# Designing a minibinder for an Asgard group CooT family nickel-binding protein

Target sequence: MCEFKIVVNEPGKEEVLVTEEISYLKMQLEKGSVLLKGFGVQETVESAIIKEVNVYGEQGAVAKLFKAQIIGNIMNFLNQLESGEYSSDLESTWKALIANGDKLIEELKKNES

Starting binder: HRRRARLRAEYRILGRSTTVVSDDARDFSRRLTAAIYRLAGLPEPEDYGTVRNLEGELEIRAD

Here is the predicted structure of the unmutated complex.
Amino acid sequence: MCEFKIVVNEPGKEEVLVTEEISYLKMQLEKGSVLLKGFGVQETVESAIIKEVNVYGEQGAVAKLFKAQIIGNIMNFLNQLESGEYSSDLESTWKALIANGDKLIEELKKNES
Amino acid sequence: HRRRARLRAEYRILGRSTTVVSDDARDFSRRLTAAIYRLAGLPEPEDYGTVRNLEGELEIRAD
Repeated sequence: MCEFKIVVNEPGKEEVLVTEEISYLKMQLEKGSVLLKGFGVQETVESAIIKEVNVYGEQGAVAKLFKAQIIGNIMNFLNQLESGEYSSDLESTWKALIANGDKLIEELKKNES
Repeated sequence: HRRRARLRAEYRILGRSTTVVSDDARDFSRRLTAAIYRLAGLPEPEDYGTVRNLEGELEIRAD
């Protein structure tokens, strides 16, 4: 029986097991999220991508996701660009992307010192 | 009494797609990894035990 454990990694943090008994996973690239389904359960991991999948081994099946707020910000900005029309949402989305990126870099610099 | 799992994957990158179906996890991992690298235009890796997504749209179902 192949059921996936879902492990999430965030920048500068240790991997965390977030759910188990998943039999369906889908990278929803344009939404910047990962859809997960198990028996009677559906869950979405926002601002995440699928990095690796191990379908067998001592620990069984494991899917490793990378989660960072900036993933969602990037996809939101790109989706707005595809509309081809200017709106105030475009500018605010860009500013949020820059602010979150700057914050992430600052946090990572702290971890090195 | 358990049946062997059937694994089905669909993968899409840059407008190209592939489907892999297998009743054996090792075979599934090998064939899916090879297909992903082929669609990405990369030489096949030495390690087929870990499926690396290479930033495409990956969908997996296990029955």

All structures and binding effects described here are computed, and none has been measured.

## Variant 1

What do the binder loop changes A5G and T50R do to the starting design?

Prediction: A plain loss. Glycine gives up A5's packing on target M1 and C2. R50 forms a salt bridge with target E52 but drops threonine's hydrogen bond and packing with target N54, apparently a poor trade. The start remains the current lead.

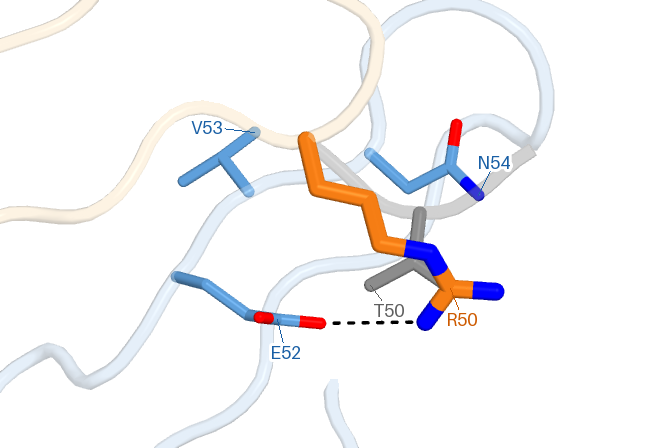
T50R beside target E52, V53 and N54, with the old side chain gray, the new one orange and target residues blue. Each close-up shows one of several predicted models, with close polar atoms joined by dashes; the description keeps to bonds found in a majority of the models.

## Variant 2

How does the binder fare with F28G in its helix and L58V and A62I in strand 3?

Prediction: The loss is large, and no reliable complex emerges. In the current lead, F28 packs on target V55, while L58 and A62 make backbone hydrogen bonds to target M27 and S23. Removing the ring or adding branched side chains to this strand could be responsible.

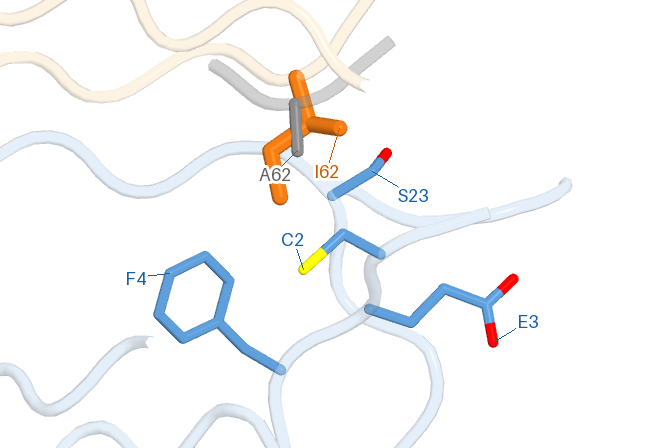
A62I with target C2, E3, F4 and S23.

## Variant 3

What follows from pairing F28M with E59V in strand 3?

Prediction: The modelled interaction gets much weaker, leaving the binder's placement uncertain. Methionine replaces the ring against target V55. Valine cannot supply E59's hydrogen bond to target Y24 and has less reach for packing on Y24 and K26.

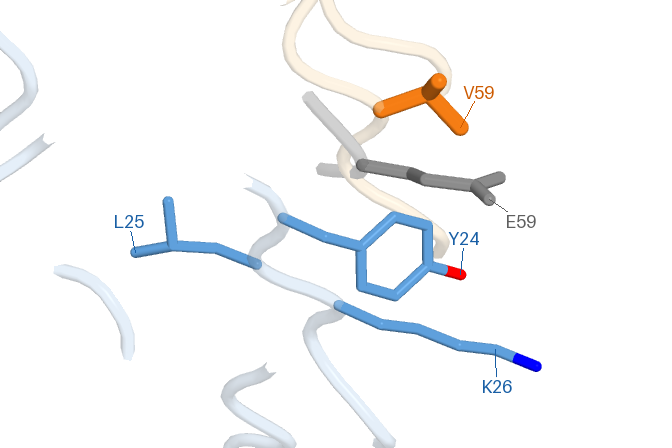
E59V with target Y24, L25 and K26.

## Variant 4

And if the same positions become F28E and E59D?

Prediction: A large loss, again without a dependable pose. E28 puts charge where a ring met hydrophobic target V55. D59 keeps its charge but may be too short to reach target Y24.

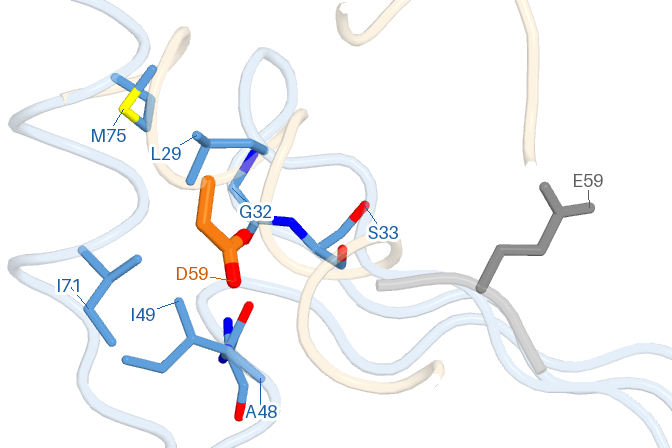
E59D, with the variant laid onto the earlier design's pose, and target residues including L29, G32, S33 and I49.

## Variant 5

What is the effect of G49N, T50Q and N53V, all in one binder loop?

Prediction: It is plainly negative. N49, like glycine, only grazes the target, while Q50 hydrogen-bonds to target E52 and N54. Binder V53 keeps the backbone bond to target K51 but lacks asparagine's hydrogen bond to the target I50 backbone. That loss may matter, as may binder S29 leaving target Y56.

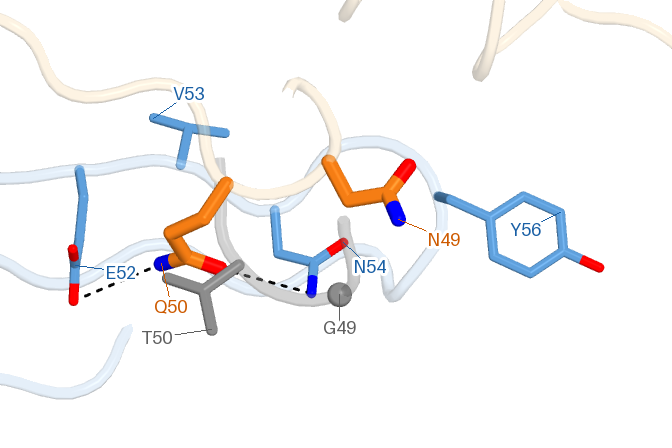
T50Q and G49N with target E52, V53, N54 and Y56.

## Variant 6

How do the loop changes G49N and R52N combine with E57F in strand 3?

Prediction: They bring a large loss. N49 gains a hydrogen bond to target Y56, and F57 packs on target L29 as glutamate did. Neutral N52, however, gives up the salt bridge to target E52, a plausible cause.

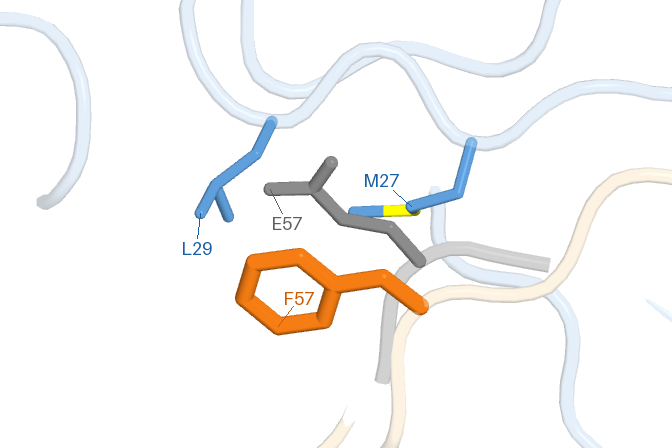
E57F with target M27 and L29.

## Variant 7

What happens with S29Q in the helix and T50D and N53L in the loop?

Prediction: The modelled interaction gets plainly weaker. Q29 adds hydrogen bonds to target N54 and the backbone of V55 and Y56. But D50 sits near the like-charged target E52, binder R52's salt bridge disappears, and L53 loses the hydrogen bond to target I50. These costs seem to outweigh the new bonds.

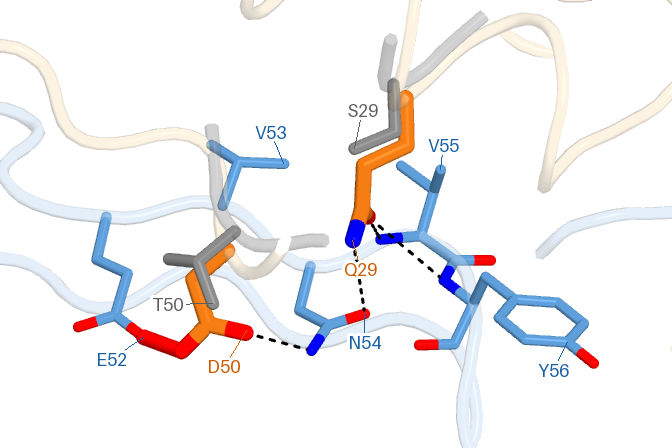
T50D and S29Q with target E52, V53, N54, V55 and Y56.

## Variant 8

How does the binder respond to R26E in the helix and the loop changes R3K and E55Y?

Prediction: With a plain gain. Binder Y55 trades a salt bridge with target K51 for a hydrogen bond and adds packing on target I49, suiting a spot that is both polar and hydrophobic. E26 still packs on target Y56, K3 makes no lasting contact, and binder G49 gains a backbone hydrogen bond to target N54. Tyrosine is a likely contributor, though it is not tested alone. This variant becomes the current lead.

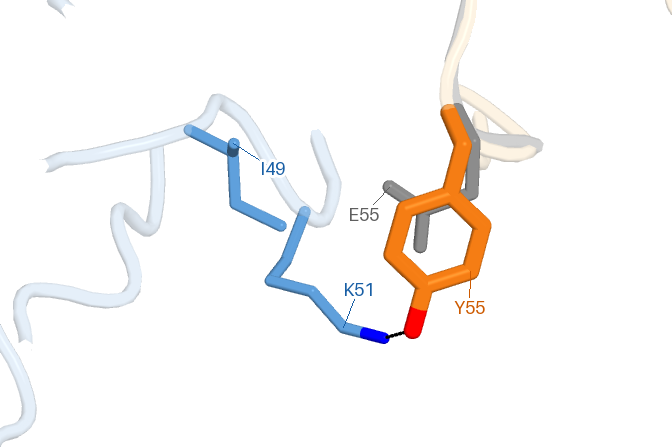
E55Y with target I49 and K51.

## Variant 9

What comes of V21E in strand 2, Y37R in the helix and R61E in strand 3?

Prediction: The effect is plainly negative. Binder positions 21 and 37 have no lasting target contact before or after, and E61 packs on target Y24 as arginine did. Binder G49's bond to target N54 goes, but the contacts explain little.

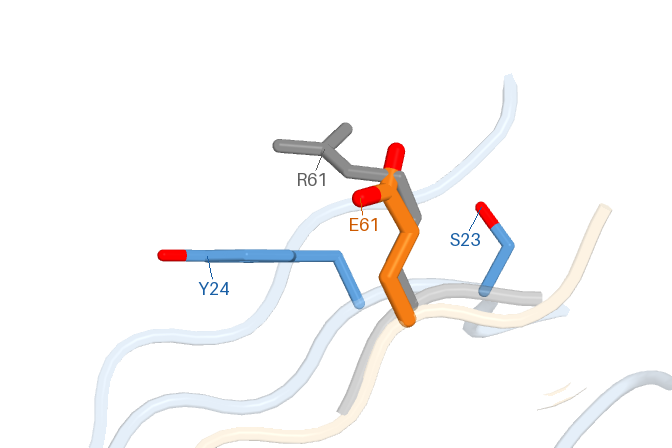
R61E with target S23 and Y24.

## Variant 10

What do F28W in the helix and A62M and D63S at the end of strand 3 achieve?

Prediction: Essentially no difference. W28 extends its packing from target V55 to V53, M62 reaches target F4 as well as C2, and S63 makes no lasting contact. Possibly offsetting this, binder A5, L7 and E26 lose their packing on target M1, C2 and Y56, respectively. The current lead stays.

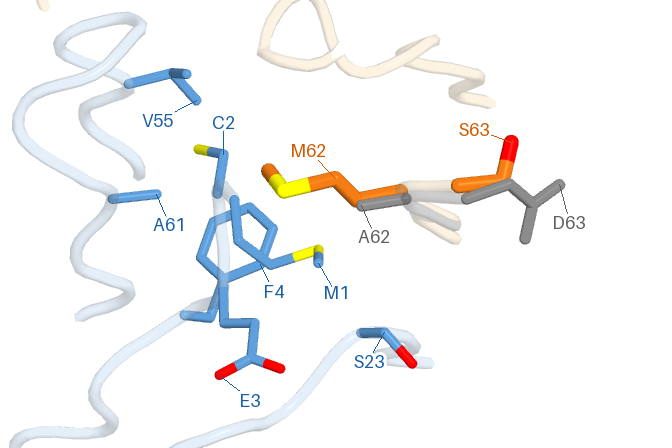
A62M and D63S with target residues including M1, C2, F4 and S23.

## Variant 11

How do the loop changes A5S and V51I affect the binder?

Prediction: The modelled interaction gets plainly stronger. Serine's hydroxyl bonds to the target M1 backbone, though packing on C2 goes. The longer I51 keeps its backbone bond and packing with target V53 and also reaches target V55. Either change could outweigh binder T50's lost packing on target N54. Both are carried into the current lead.

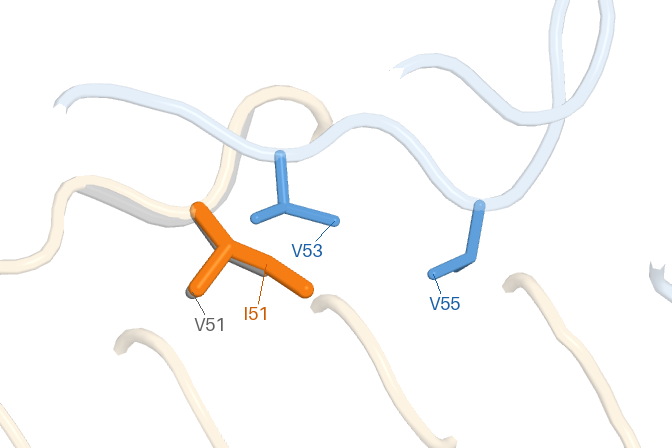
V51I with target V53 and V55.

## Variant 12

What results from A25Y in the helix, I51K in the loop and E59W in strand 3?

Prediction: A large loss, with no trustworthy pose. Tyrosine may crowd the spot where A25 meets target V55 and Y56. Lysine brings charge to a hydrophobic contact with target V53 and V55, and tryptophan removes the acidic group that bonded to target Y24.

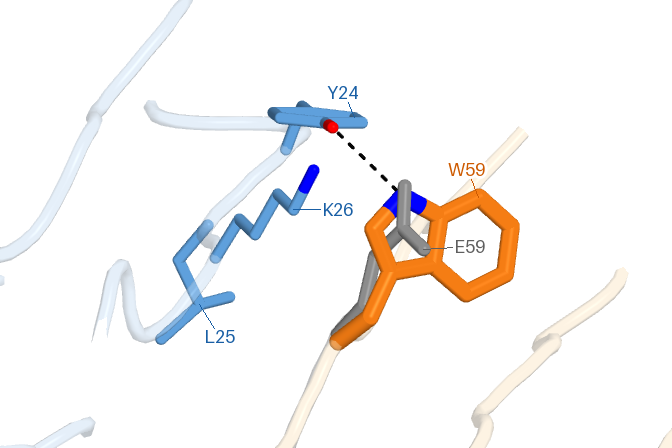
E59W with target Y24, L25 and K26.

## Variant 13

Where do R52H in the loop and L58F and A62Q in strand 3 take the design?

Prediction: To a large loss. F58 adds packing on target I50 and V53, and Q62 hydrogen-bonds to the target C2 backbone. Yet H52 loses the salt bridge to target E52, and binder S29 leaves target Y56. As in variant 6, added contacts appear unable to replace the arginine.

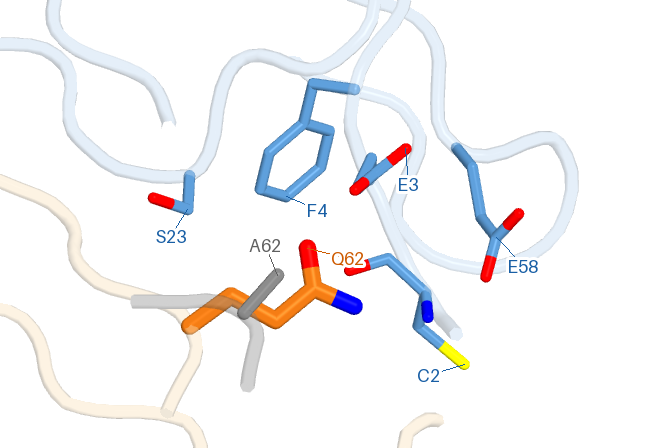
A62Q with target C2, E3, F4, S23 and E58.

## Variant 14

What about N53W and Y55L in the binder loop?

Prediction: The effect is strongly negative. W53 packs on target I49, I50 and K51 but loses the hydrogen bond to the I50 backbone. L55 gives up tyrosine's contacts with target I49 and K51, merely brushing target L29. Hydrophobic bulk seems a poor substitute for these polar groups.

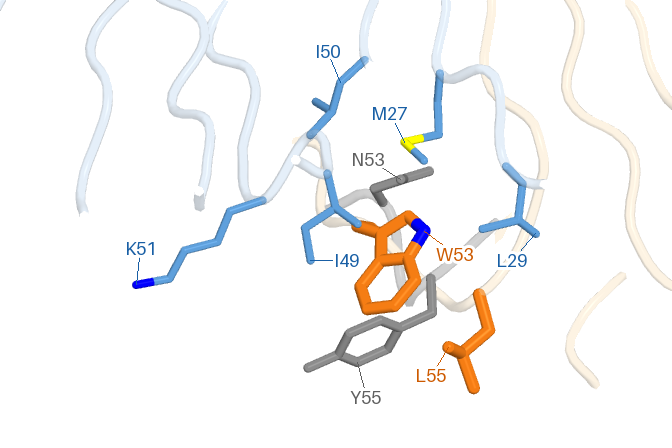
N53W and Y55L with target M27, L29, I49, I50 and K51.

## Variant 15

What happens when E26R, I51V and Y55E restore the starting residues?

Prediction: A plain loss. R26 still packs on target Y56, but binder V51 no longer reaches target V55. E55 regains the salt bridge to target K51 while losing target I49, and binder R52's salt bridge also goes. This supports keeping the replaced residues as a group.

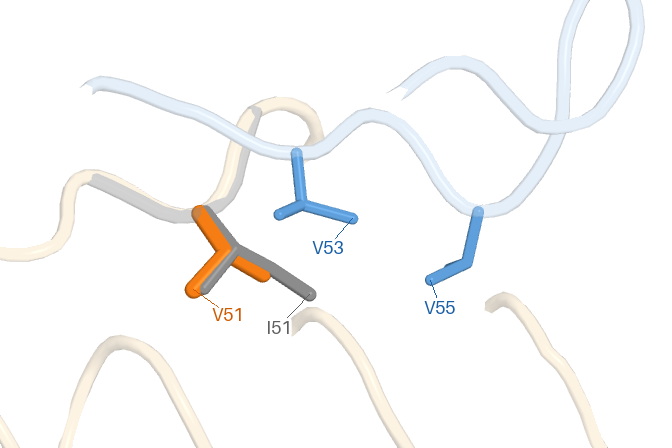
I51V with target V53 and V55.

## Variant 16

How does the design fare with E26V in the helix and E59D and A62E in strand 3?

Prediction: The modelled interaction gets far weaker, and the pose is unresolved. V26 alters the contact with target Y56, D59 shortens the side chain that bonded to target Y24, and E62 brings charge to the packing on target C2. Their separate effects are unknown.

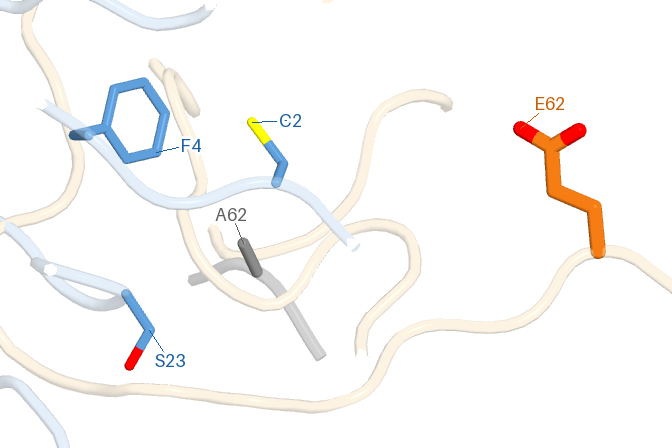
A62E, with the variant laid onto the earlier design's pose, and target C2, F4 and S23.

## Variant 17

What do the loop changes S5W and R52H do alongside G56F in strand 3?

Prediction: They cause a large loss and leave no credible pose. Tryptophan removes the hydroxyl that bonded to target M1, and histidine replaces the arginine paired with target E52. Phenylalanine adds bulk where glycine skimmed target M27, perhaps straining the strand.

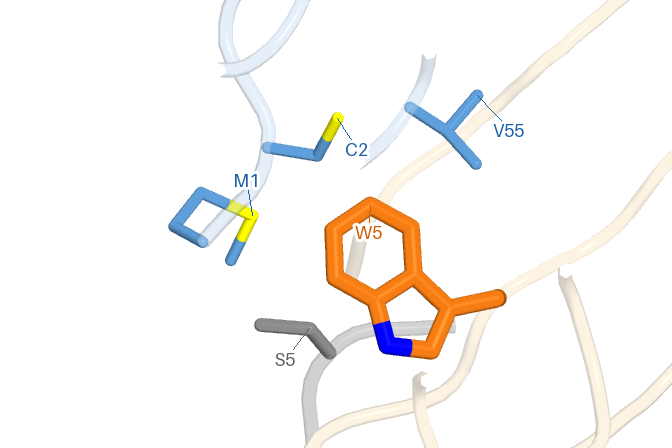
S5W, with the variant laid onto the earlier design's pose, and target M1, C2 and V55.

## The final design

Variant 11 is the best overall, carrying R3K, A5S, R26E, V51I and E55Y. It shows a predicted gain over the start, with a confidently modelled interface.

Final binder: HRKRSRLRAEYRILGRSTTVVSDDAEDFSRRLTAAIYRLAGLPEPEDYGTIRNLYGELEIRAD

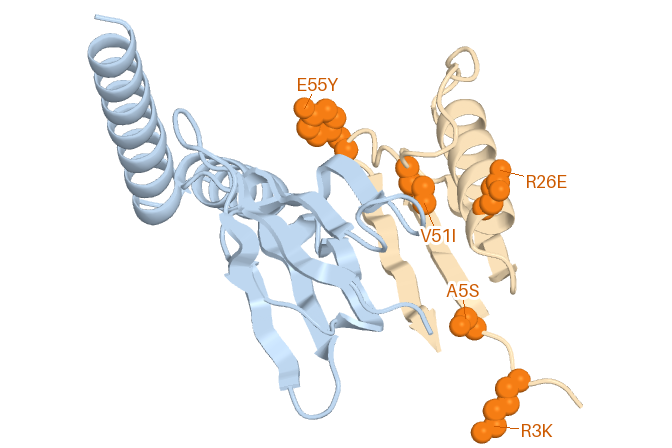
The whole final complex, with the target pale blue, the binder pale orange and side chains that differ from the start as orange spheres.

## What this target wants

The predictions favor backbone pairing along two target strands: binder L58, I60 and A62 with target M27, L25 and S23, and binder I51 and N53 with target V53 and K51.

They also favor hydrophobic packing around these bonds. Binder I60 meets target F4, L25 and V53, while isoleucine at 51, a small A25 and an aromatic residue at 28 cover target V55.

The preferred polar partners are binder S5 for the target M1 backbone, T50 for N54, R52 for E52, N53 for the I50 backbone and E59 for Y24. Tyrosine at binder position 55 serves both target I49 and K51.

The predictions argue against replacing binder T50, R52, N53 or E59, putting charge against target V55, or trading polar contacts for bulk. Every variant combines changes, so these preferences for single positions remain inferences.